# Interface mutations in a minibinder against a Methylobacterium DUF3168 protein

The starting design is a helical minibinder of 94 residues, modelled against a DUF3168 domain-containing protein from Methylobacterium. All structures and changes in binding described here come from computation, not experiment.

Target sequence: MASRDFSDALTSAAMKALADDPGVAAIVGDRVRDYVEDKPRWPFLRLDPVTVTPWEASCWVGMEAELVIHSFVRADRSSRGVQRLNAAVVAALDEAALPLSEGNLIGLDHRGSTTGPDTAEPASWHGIIRFRALVVEVTD

Starting design: QDVEGMSLKELARELKRVLEAIMLDEEAREEFTKSPEYNRIIKDATALRLTVKALREAGLGEDVVPEDVWAIFRKAVREAREFYRRFRRRRARR

A model of the two together, with the target as the first chain:
Amino acid sequence: MASRDFSDALTSAAMKALADDPGVAAIVGDRVRDYVEDKPRWPFLRLDPVTVTPWEASCWVGMEAELVIHSFVRADRSSRGVQRLNAAVVAALDEAALPLSEGNLIGLDHRGSTTGPDTAEPASWHGIIRFRALVVEVTD
Amino acid sequence: QDVEGMSLKELARELKRVLEAIMLDEEAREEFTKSPEYNRIIKDATALRLTVKALREAGLGEDVVPEDVWAIFRKAVREAREFYRRFRRRRARR
Repeated sequence: MASRDFSDALTSAAMKALADDPGVAAIVGDRVRDYVEDKPRWPFLRLDPVTVTPWEASCWVGMEAELVIHSFVRADRSSRGVQRLNAAVVAALDEAALPLSEGNLIGLDHRGSTTGPDTAEPASWHGIIRFRALVVEVTD
Repeated sequence: QDVEGMSLKELARELKRVLEAIMLDEEAREEFTKSPEYNRIIKDATALRLTVKALREAGLGEDVVPEDVWAIFRKAVREAREFYRRFRRRRARR
């Protein structure tokens, strides 16, 4: 039985949710990307491609996936700026009811956040925010 | 905790918890996805979560939701709980 991959639907819904969230928008505006920009405007968020973890079942009816959001803040001596951005991202997505273009999101859960200095620029910070998504399809 | 006393937010959280437990348990998942109630429970879980979101965004109380819709959501939670409870009891006897 072939599985369904809802990665595009999940990515699209997550990007829309982040862009529409007032707490996130107050920090990054509409700067939510799913690609690496050559000269990005700061601060911004970037989503990794979704990583699908196969379920150990004889028949796939959904996916377990990891969604990773990268946060980037510059010109801040303290890590607290990127930590505030990370908290806004978690507030927007943790347990969110995201309508998907296909599939049914039954869970979106924050799995952890890390921060560190960004090596590309002085006084810059990089956050990594991980979520697990469970997406299923109804059978007919 | 009895579903009759739960708010819609509490029902949504509980249904999410139970469904996650089932779907992350390989044996339970295999049996649940083949059960006759699977499609209905998933559809009702989606509707419940979106209803809670819509009420919050509109600034509306849960009392605007008709009683027959409450009954649907409570039933979904009960059925999911009962499936997993029965499944775990059968597995514990093996």

Helix 1 of the binder lies against the target's strands, pairing K16 and E20 with target D109 and R132, while M23 and L24 meet hydrophobic side chains. Helix 2 rests near target W55 and V61. Helix 3 runs from the target's C-terminal loop, past N104, to the loop bearing A97 and P99.

## 1. N39→F and R49→Q

If N39→F and R49→Q are applied to the binder, predicted binding falls sharply. In helix 3, N39 hydrogen-bonds to target T139, and R49 to the backbone of target L105. Phenylalanine cannot make such bonds and glutamine has less reach, but the mutant has no reliable pose, and neither mutation can be singled out.

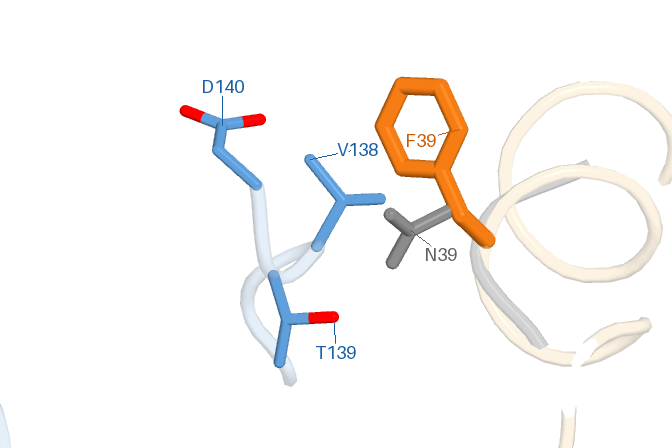
N39→F near target V138, T139 and D140, overlaid on the earlier pose, with the old side chain gray, the new one orange and target residues blue. Here and below, any dashes link polar atoms that lie close in one sampled model; the discussion ignores those that don't recur across predictions.

## 2. R49→A

Our model estimates that R49→A alone greatly diminishes binding. Besides its backbone hydrogen bond, arginine lays its long stem against target A97 and I106. Alanine can do neither, which may explain why no dependable placement emerges.

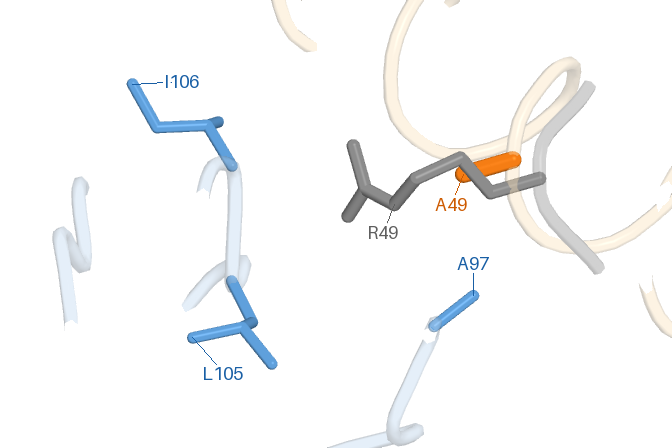
R49→A beside target A97, L105 and I106.

## 3. L24→N and V69→E

With L24→N and V69→E, the predicted binding outlook is strongly negative. L24 rests on target L134, whereas asparagine only grazes W55 and R132, and binder M23 loses target I106. Position 69, in helix 4, makes no lasting target contact either way. Lost hydrophobic packing is a plausible cause, though an effect of glutamate on the fold cannot be excluded.

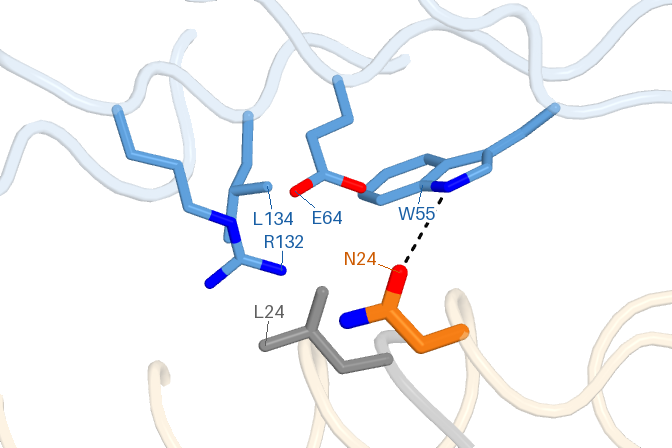
L24→N among target W55, R132 and L134.

## 4. M23→A

For M23→A, predicted binding deteriorates greatly relative to the best design so far. Methionine reaches from helix 1 to target W55 and I106. Alanine presumably leaves this hydrophobic patch uncovered, and the pose becomes uncertain.

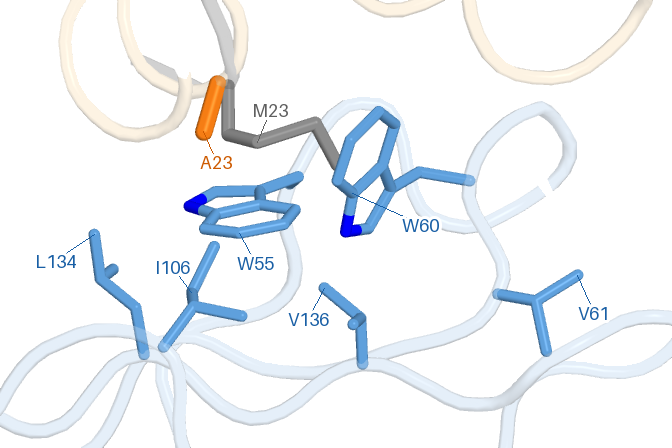
M23→A facing target W55, I106 and V136.

## 5. K16→E and K53→P

Applying K16→E and K53→P is expected to weaken binding severely, and no convincing complex results. Glutamate replaces the salt bridge to target D109 with a likely repulsion. Proline removes a lysine that leans on target A97 and may distort helix 3. Either could be responsible.

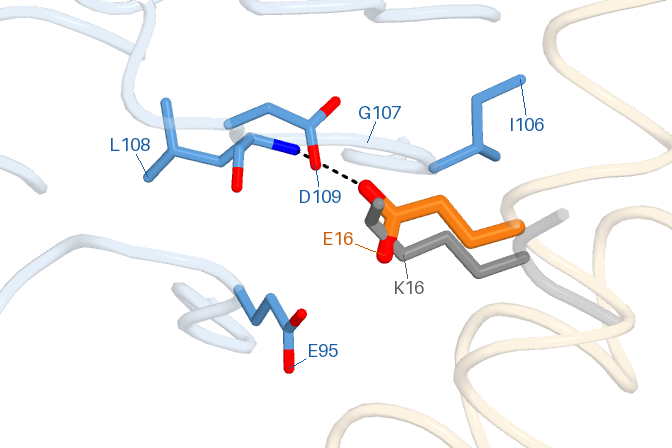
K16→E near target G107 and D109.

## 6. L19→W and E20→F

The model estimates that L19→W with E20→F greatly reduces binding. L19 only brushes target I106, while E20 forms a salt bridge with target R132 and contacts L134. The paired aromatics remove that charge and may crowd helix 1, although the pose is too uncertain to tell.

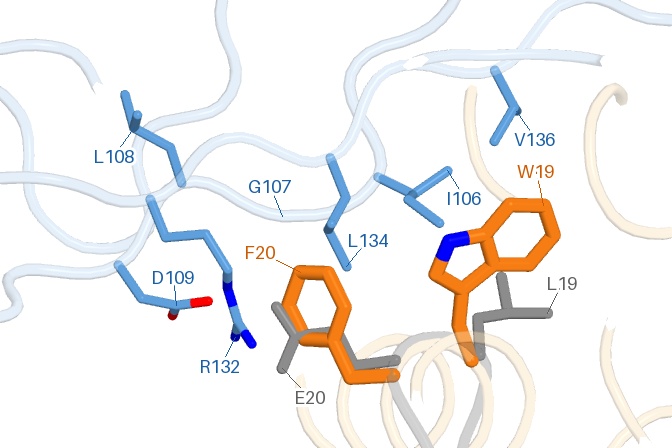
L19→W and E20→F overlaid on the earlier pose, near target I106, R132 and L134.

## 7. M23→I and Y38→M

The computed outlook for M23→I with Y38→M is much weaker binding. Isoleucine keeps target W55 and I106 and adds W60. Methionine, however, lacks the hydrogen bond from Y38 to the target E137 backbone, and binder N39 loses its bond to the T139 side chain. A loosened hold on this loop could explain the drop, but the mutations are not separated.

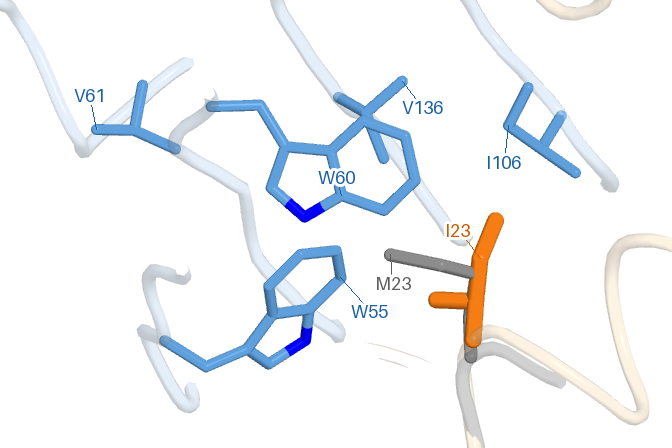
M23→I beside target W55, W60 and I106.

## 8. R29→Y

R29→Y leaves predicted binding far below that of the best design so far. From helix 2, arginine lies against target W55 and hydrogen-bonds to the E56 backbone. A rigid, neutral ring may be unable to do both, and the mutant finds no settled position.

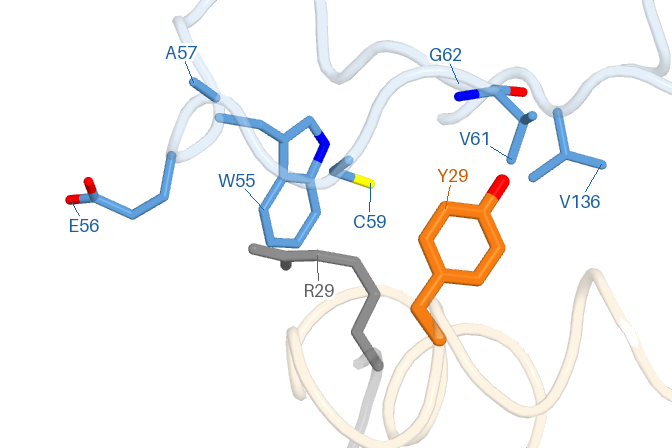
R29→Y near target W55 and E56.

## 9. E26→R and I42→F

If E26→R and I42→F are introduced, binding is predicted to drop steeply, without a trustworthy pose. Arginine should relieve the like-charge pairing of binder E26 with target E56. I42, however, nestles among target N104, V136 and V138, where phenylalanine may be too large. Their individual effects are unresolved.

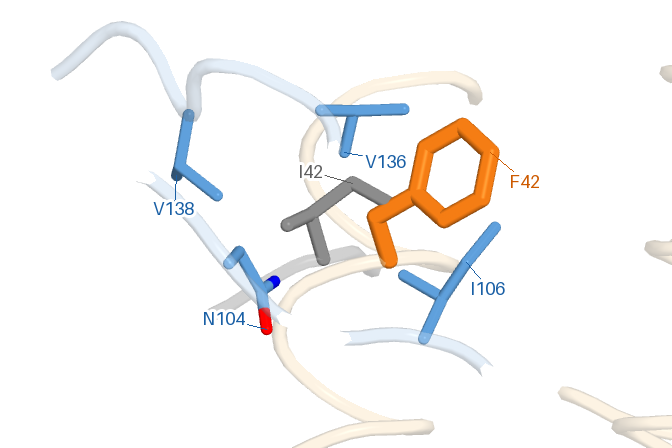
I42→F among target N104, V136 and V138.

## 10. R29→E and T33→F

By the model's estimate, R29→E with T33→F cuts binding substantially. The arginine on target W55 gives way to an acid near E56, and the small threonine on target V61 to a bulky ring. No clear pose emerges, but the result agrees with mutant 8 in suggesting that R29 matters.

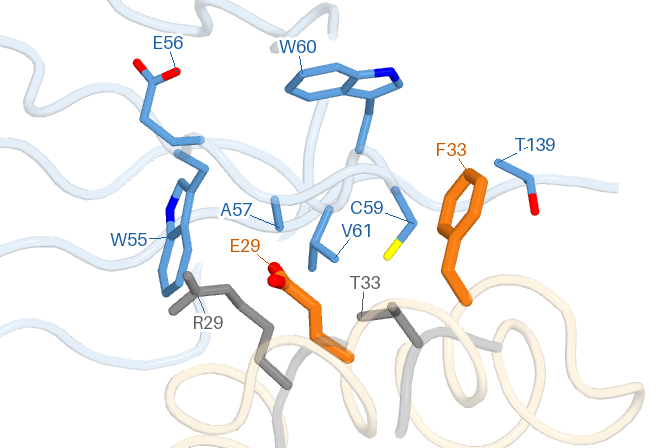
R29→E and T33→F near target W55, E56 and V61.

## 11. L24→R

For L24→R, the modelled binding outlook is very unfavorable, and placement is unreliable. A positive charge replaces the leucine on target L134, close to target R132. Together with mutant 3, this suggests that the position prefers a nonpolar side chain.

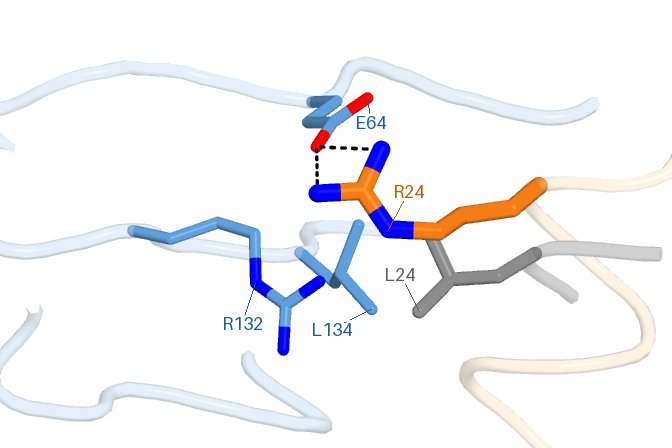
L24→R near target E64, R132 and L134.

## 12. I42→W

With I42→W, predicted binding declines markedly from the best design so far. As with phenylalanine in mutant 9, the complex is poorly defined. The space between target N104, V136 and V138 seems to fit isoleucine but not an aromatic ring.

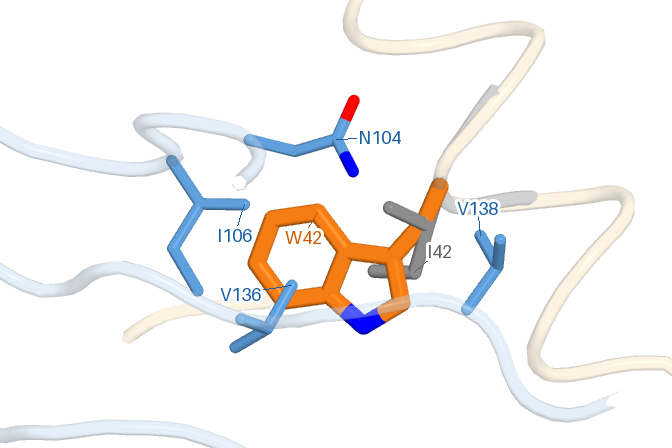
I42→W overlaid on the earlier pose, with target N104, V136 and V138.

## 13. K16→H

If K16→H is applied, predicted binding goes down. Histidine touches target G107 but gives up the salt bridge to D109, and binder L50 loses target P99. Both replacements at position 16 are consistent with a preference for positive charge.

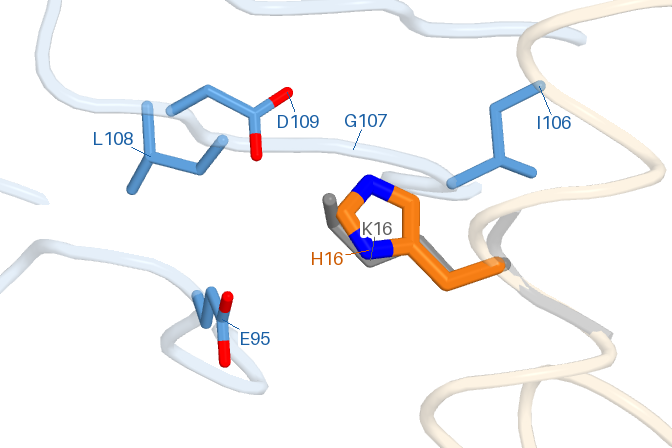
K16→H beside target G107 and D109.

## 14. A45→Y

Our model estimates that A45→Y boosts binding. Alanine has no persistent target contact, whereas tyrosine extends from helix 3 to cover target I106 and hydrogen-bond to its backbone. Binder L19 now meets I106, and R49 bonds to the target E95 backbone. These gains apparently outweigh the loss of contact between binder M23 and I106, and between binder E20 and target L134. Y45 is carried forward.

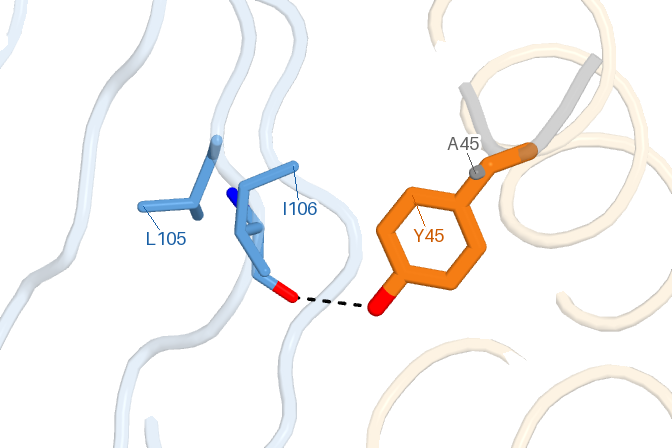
A45→Y beside target L105 and I106.

## 15. M23→L and K43→R

Added to the Y45 design, M23→L and K43→R have a positive predicted binding outlook. Methionine here rests only on target V136, while leucine spans I106, L134 and V136. Arginine preserves the lysine's contact with target V138 and salt bridge to D140. The broader leucine packing may explain the gain, but neither mutation is tested alone. Both are carried forward.

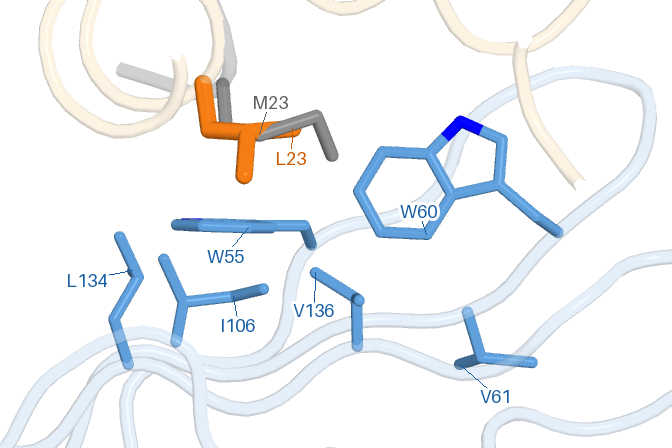
M23→L among target I106, L134 and V136.

## 16. L19→F

For L19→F, predicted binding deteriorates relative to the best design so far. Both residues contact target I106, but with phenylalanine, binder L23 loses target L134 and V136. The larger ring may shift helix 1, a cost that new hydrogen bonds from helix 2 do not appear to offset.

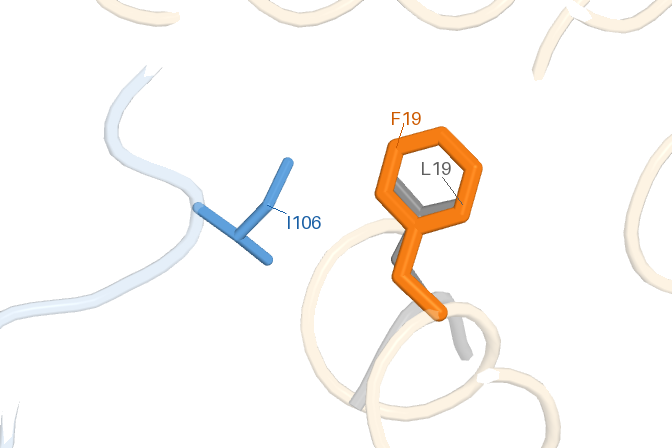
L19→F against target I106.

## 17. T33→V

If T33→V is applied, binding is expected to stay about level. Threonine now only skims target W60 and T139, and the similarly sized valine skims T139. The hydroxyl seems to contribute little, and the best design so far keeps T33.

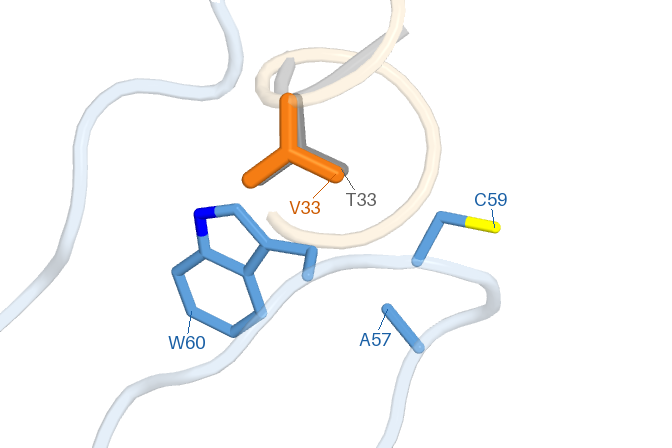
T33→V near target A57, C59 and W60.

## 18. Y45→A

The model estimates that the reversion Y45→A diminishes binding. The packing and hydrogen bond at target I106 disappear, binder L23 loses target L134, and binder R49 loses the target E95 backbone. Tyrosine therefore seems to help with L23 and R43 present too, and it is retained.

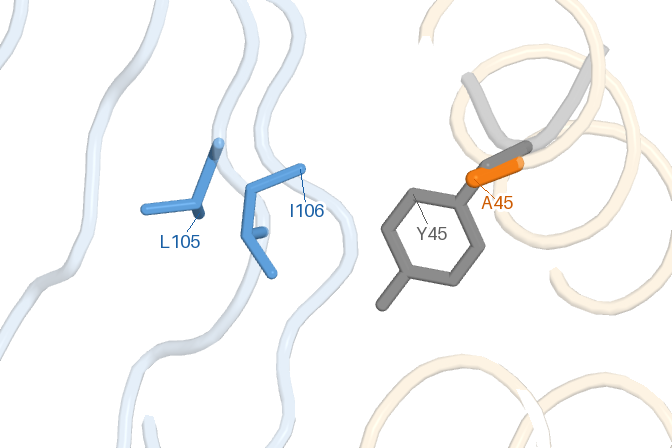
Y45→A beside target L105 and I106.

## Final design and target preferences

The best design overall is mutant 15, carrying M23→L, K43→R and A45→Y. It is predicted to bind far better than the starting design, with a confidently modelled interface.

Final design: QDVEGMSLKELARELKRVLEAILLDEEAREEFTKSPEYNRIIRDYTALRLTVKALREAGLGEDVVPEDVWAIFRKAVREAREFYRRFRRRRARR

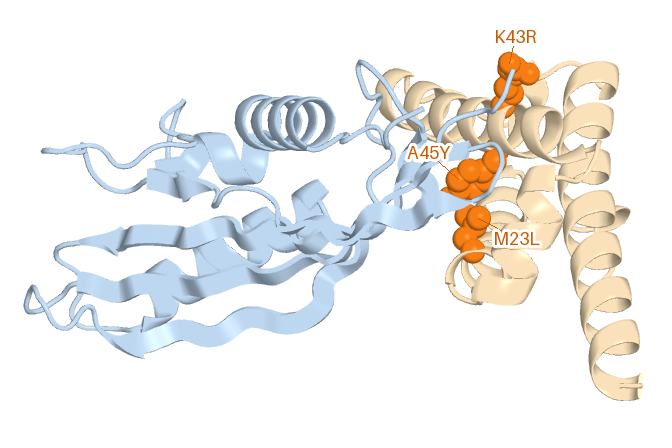
The final complex, with the target pale blue, the binder pale orange and side chains that differ from the start as orange spheres.

The predictions favor medium-sized aliphatic side chains over the target's strands: leucines at binder positions 19, 23 and 24 across target I106, L134 and V136, and isoleucine at 42 among target N104, V136 and V138. Tyrosine at 45 has the clearest support of any addition, combining packing with a backbone hydrogen bond at target I106.

Around this core, they favor binder K16 opposite target D109, R29 on target W55 and W60, and R49 reaching the target's E95–A97 loop. Binder E20 pairs with target R132, while Y38, N39 and R43 hold the target's E137–D140 loop, although these positions change only in double mutants. Position 33 accepts threonine or valine.

The predictions disfavor aromatic rings at 19, 29 and 42, truncation to alanine at 23, 45 or 49, polar or charged residues at 24, and loss of the positive charge at 16. Added bulk appears most useful where a short side chain leaves target surface unreached.